Antibody Fv designs against a Ralstonia prophage protein

Target sequence: MRLVTMEQWDAFSALMEEIHEAMGKMIPIVQGLAVLAANVDPMDPAQESIPINALRAGAEVKKQAEELMERFEVMARICTGEKRKPGESLMEFIERFGAMDEGEIHGAMARNGVRLVGRRK

Starting Fv: VH: EVQLLESGGGLVQPGGSLRLSCAASGFTFNDYEISWVRQAPGKGLEWVSAITPRTGATYYADSVKGRFTISRDNSKNTLYLQMNSLRAEDTAVYYCVKAYQIFLFPSASVFDSWGRGTTVTVSS VL: QSVLTQPPSVSEAPGQRVTIACSGSSSIIGGSSVSWYQQLPGKAPTLLIYYNDKRPSGVSDRFSGSKSGTSASLAISGLQSEDEADYYCAAWDLSLSVSVFGGGTKVTVL

The site was mostly helical. It combined an acidic stretch (D10, E17, E21), a hydrophobic patch (W9, F12, M16, M23, I94, F97, I105) and a second acidic cluster (D101, E102, E104). CDR-H2 faced the acidic stretch, CDR-H3 covered the patch, and CDR-L3 lay against H20 and I27.

Binder residues carry H: (heavy) or L: (light) and are numbered sequentially along each chain; unprefixed residues are the target's. The baseline is the best design at each point. All structures and binding outcomes here were computed from models rather than measured.

1. L:L94W replaced a CDR-L3 leucine that rested on I27. We expected this variant to bind far more strongly than the starting Fv, and it became the baseline. The tryptophan kept I27 and spread over H20, M23 and G24, probably because the glycine left room for a broad ring to lie against the helix. H:Y59 also took over from L:W92 as the hydrogen-bond partner of H20, and L:Y51 lost G98.

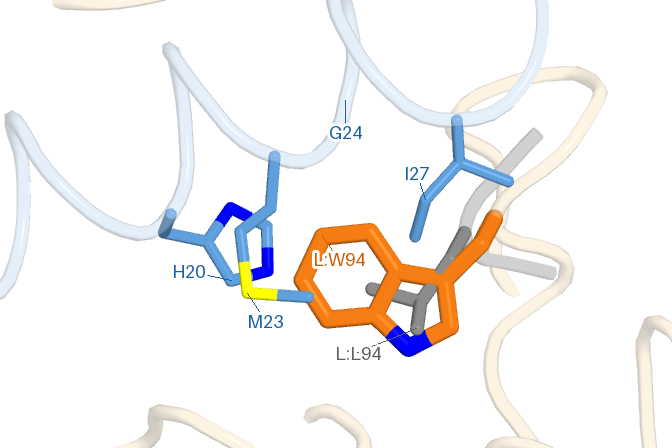
L:L94W beside H20, M23, G24 and I27, with the old side chain gray, the new one orange and target residues blue. These views use one predicted model apiece and draw its polar contacts as dashes; the text follows the consensus of the predictions, so the two can differ.

2. H:Y59P replaced the CDR-H2 tyrosine that hydrogen-bonded to H20. We called it a heavy loser for predicted binding and kept the baseline. Proline made no lasting target contact, and H:I102 came away from E102. Besides removing the hydrogen bond, proline may have distorted the local backbone.

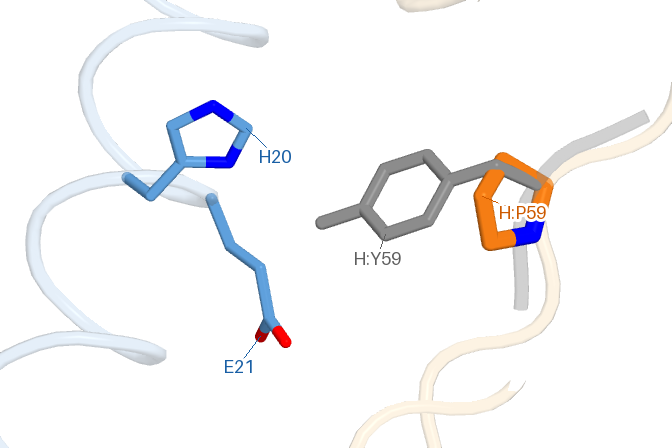
H:Y59P with H20 and E21.

3. H:P106S changed a CDR-H3 proline that lay against E95. Predicted affinity declined, and the substitution was dropped. Serine only grazed H20, and H:T55 lost its hydrogen bond to E21. A small polar residue probably offered too little packing surface here.

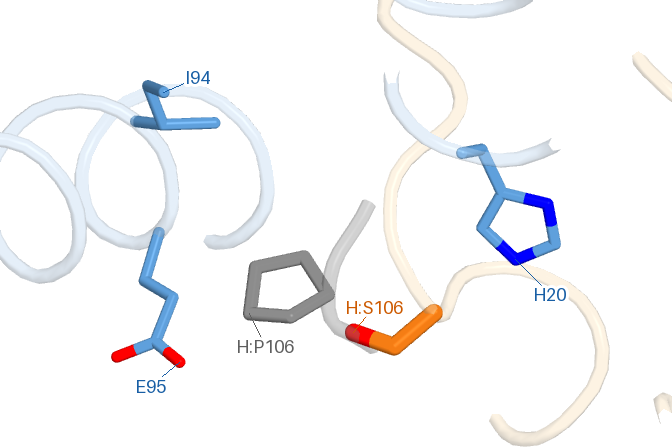
H:P106S with H20, I94 and E95.

4. H:F105L altered the CDR-H3 phenylalanine seated among M16, I19, H20, M23, M91 and I94. Modelled with the target, the variant seemed a weaker binder and was set aside. Leucine kept those neighbours except M91, suggesting that it occupied the same pocket but filled it less completely.

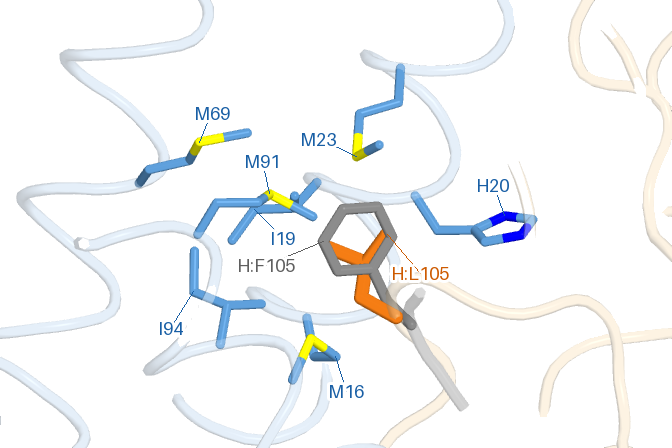
H:F105L among M16, I19, H20, M23, M69, M91 and I94.

5. H:D31N was combined with H:P53H. The CDR-H1 aspartate had formed a salt bridge with R119 while sitting near the like-charged E102, and the CDR-H2 proline had rested on E17. With this pair, the binder was predicted to grip far worse, so the baseline stood. The model gave no reliable pose, leaving the new contacts unknown and the two effects inseparable.

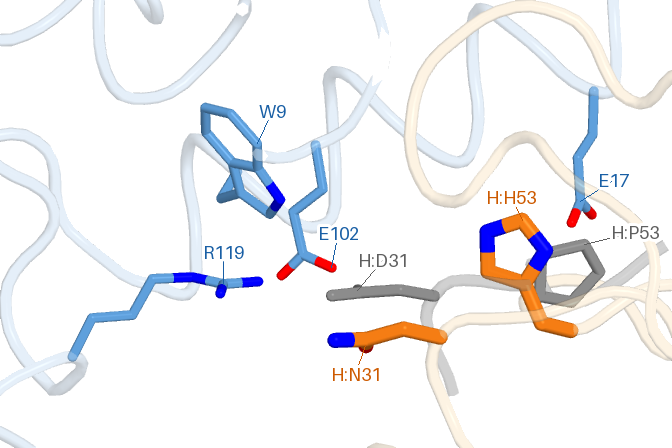
H:D31N and H:P53H with W9, E17, E102 and R119.

6. H:F105N and L:Y51R replaced the pocket phenylalanine and a CDR-L2 tyrosine that touched A99. We expected much weaker binding than the baseline's, and neither was kept. Asparagine merely brushed H20, arginine stayed on A99, and H:P106 lost E95. Emptying the hydrophobic pocket may have contributed, but the loss could not be assigned to either substitution.

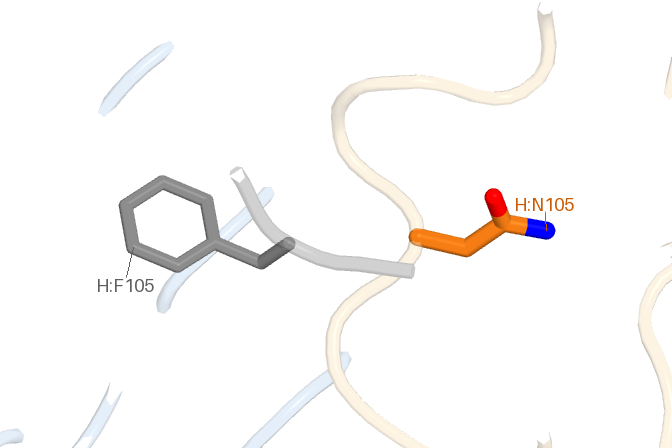
H:F105N, with the old binder superposed on the new pose and no target residue near enough to draw.

7. H:P53L changed only the proline resting on E17. We rated it a large loss for predicted binding and discarded it. Again no trustworthy pose emerged, so contacts offered no explanation. Since histidine here had also accompanied a large loss, the loop may need proline's compact shape or fixed backbone.

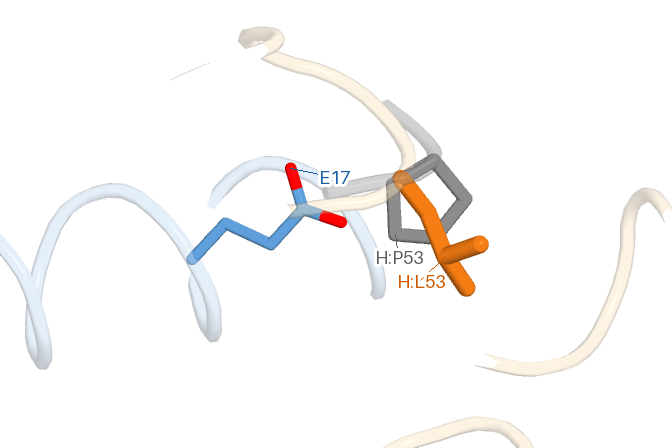
H:P53L with E17.

8. H:R54K was paired with H:Y100R. The CDR-H2 arginine had formed a salt bridge with D10, packed along D10, S13, A14 and E17, and hydrogen-bonded to E17 through its backbone. The CDR-H3 tyrosine had packed against and hydrogen-bonded to D101. Predicted affinity improved, and both substitutions entered the baseline. Lysine preserved the D10 bridge and most other contacts, while H:R100 formed salt bridges with D101 and E104 and a hydrogen bond to the A99 backbone. Positive charge facing that acidic cluster was a plausible reason, although neither substitution was tested alone.

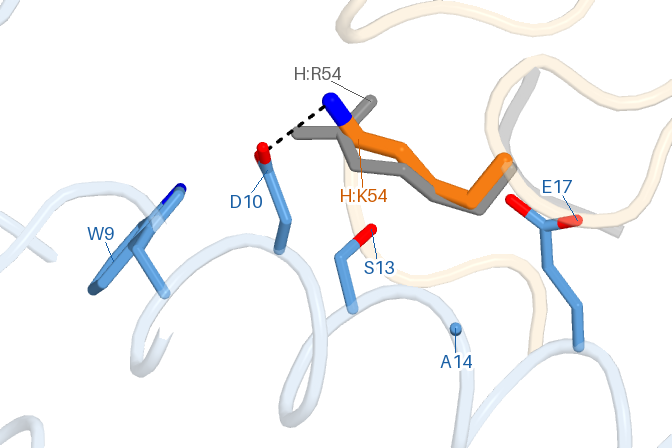
H:R54K with W9, D10, S13, A14 and E17.

9. H:K54N replaced the lysine that bridged to D10 and lay along S13, A14 and E17. In the modelled complex this appeared to be a weaker binder, and lysine stayed. Asparagine kept A14 and the backbone bond to E17 but lost the salt bridge, and the neighbouring H:P53 and H:T55 lost packing. The position seemed to need both length and positive charge; a new bridge from H:D31 to R120 did not make up the difference.

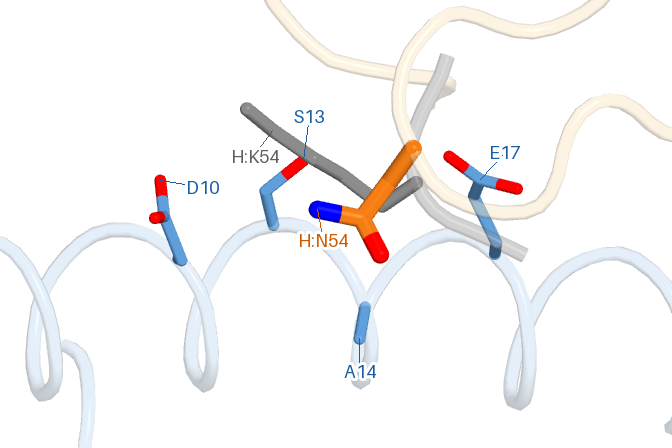
H:K54N with D10, S13, A14 and E17.

10. H:T52Q and L:Y51M changed a CDR-H2 threonine that packed on and hydrogen-bonded to E17, and the tyrosine on A99. With these, the binder's predicted grip was about the same, so the baseline was retained. Glutamine still touched E17 without the hydrogen bond, and methionine still touched A99. Packing may have sufficed at both positions, unless opposing effects cancelled.

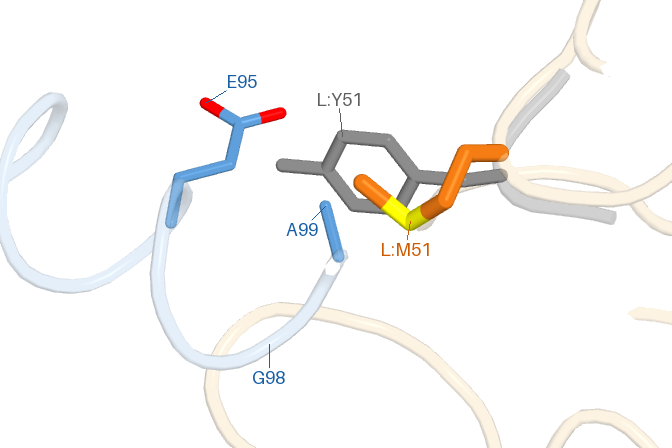
L:Y51M with E95, G98 and A99.

11. H:P106F replaced the proline against E95. We expected binding on par with the baseline's and did not carry it forward. Phenylalanine kept E95 and reached M23, M91 and I94, while H:Q101 gained a hydrogen bond to the G98 backbone and H:R100 lost packing on D101. Taken with design 3, this suggested that nonpolar surface suited the position, though extra bulk brought no net gain.

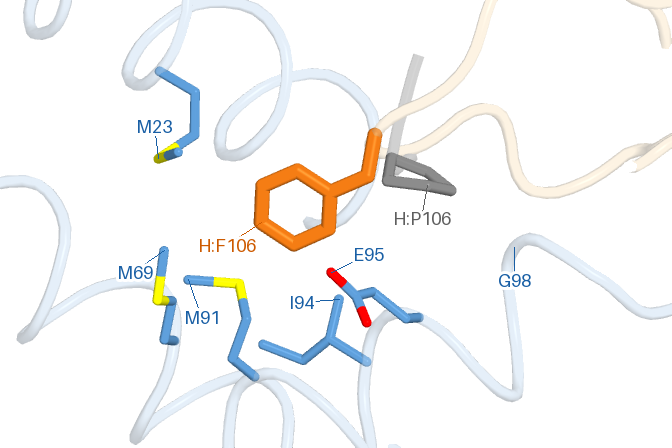
H:P106F with M23, M69, M91, I94, E95 and G98.

12. L:S27N changed a CDR-L1 serine that scarcely reached Q31. We called it neutral for predicted binding and left it out. Asparagine hydrogen-bonded to Q31, and L:Y51 regained its contacts with G98. A polar bond at the rim probably added little over the bonds both partners could make with water.

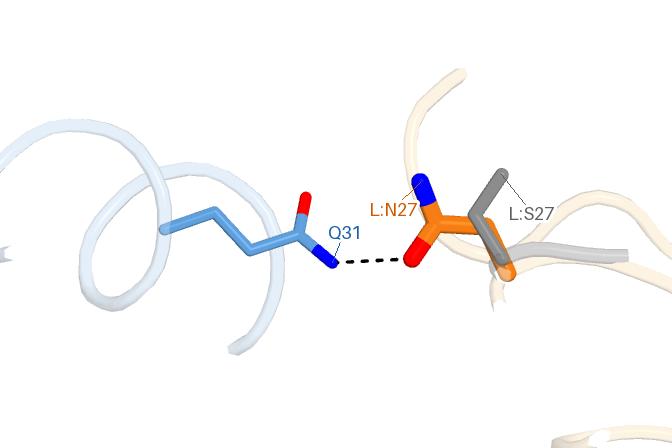
L:S27N with Q31.

13. H:K54R came with L:S97K. The lysine had bridged to D10 and lain along S13, A14 and E17, and the CDR-L3 serine had only skimmed G24. Computed affinity fell sharply, and the baseline stayed. Arginine kept the lysine's contacts but came near the like-charged R120, L:K97 settled against G24, and H:T55 and H:P106 lost packing. Repulsion or crowding were possible causes, but earlier baselines had carried this arginine, and the contacts did not explain so large a drop.

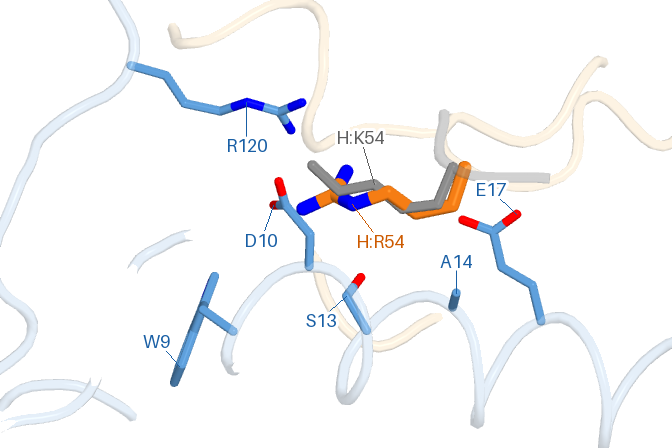
H:K54R with W9, D10, S13, A14, E17 and R120.

14. H:F105N was combined with L:Y50T, replacing the pocket phenylalanine and a framework tyrosine in marginal contact with A99. As modelled, the variant seemed no different as a binder and was not adopted. Asparagine left the pocket to touch G98 and hydrogen-bond to its backbone, and threonine made no persistent contact. H:L104 gained E17 and H:P106 gained M23, so a rearranged CDR-H3 may have compensated. Losing the phenylalanine was therefore not always costly, and it could not by itself account for design 6.

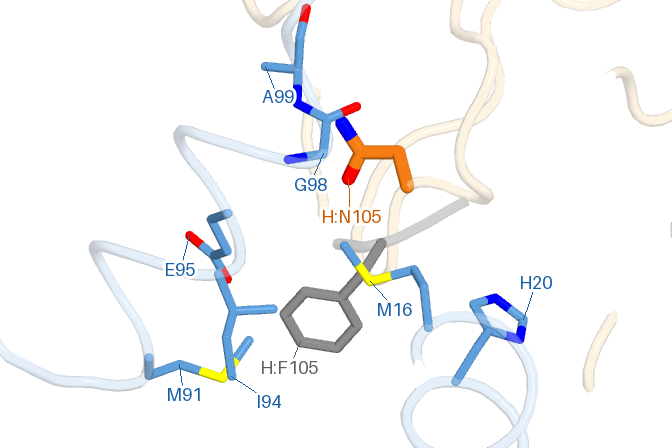
H:F105N with M16, H20, M91, I94, E95, G98 and A99.

The best design was design 8, carrying L:L94W, H:R54K and H:Y100R. It was predicted to bind far better than the starting Fv, with moderate confidence in the modelled interface.

Final Fv: VH: EVQLLESGGGLVQPGGSLRLSCAASGFTFNDYEISWVRQAPGKGLEWVSAITPKTGATYYADSVKGRFTISRDNSKNTLYLQMNSLRAEDTAVYYCVKARQIFLFPSASVFDSWGRGTTVTVSS VL: QSVLTQPPSVSEAPGQRVTIACSGSSSIIGGSSVSWYQQLPGKAPTLLIYYNDKRPSGVSDRFSGSKSGTSASLAISGLQSEDEADYYCAAWDWSLSVSVFGGGTKVTVL

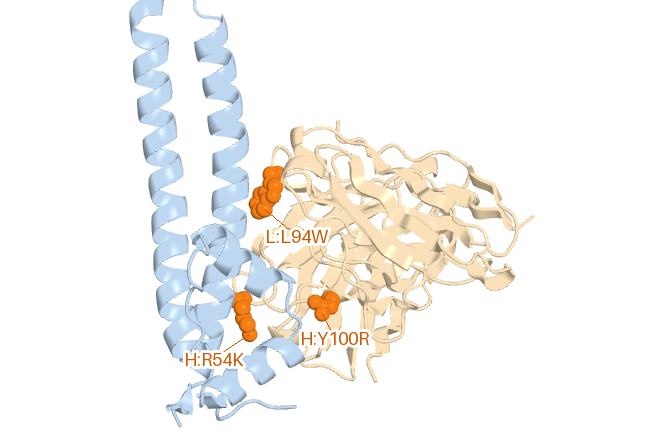
The final complex, with the target pale blue, the binder pale orange and side chains that differ from the start as orange spheres.

Overall, the predictions favored a hydrophobic centre flanked by positive charges. The clearest preference was for a broad aromatic at L:94, covering H20, M23, G24 and I27. H:F103 lay on the patch around W9, F12 and F97 but was never varied. Phenylalanine was preferred to leucine at H:105, although asparagine was tolerated in one pairing. On the flanks, the models favored a long cationic side chain at H:54 for D10, with lysine there and arginine at H:100, facing D101 and E104, succeeding as a pair. They also favored keeping proline at H:53, tyrosine at H:59 for H20, and a nonpolar residue at H:106.

The changes to avoid were bulkier residues at H:53, proline at H:59, short polar residues at H:54 or H:106, and the pairs in designs 6 and 13. Extra contacts alone, whether from a ring at H:106 or a hydrogen bond to Q31, brought no predicted benefit.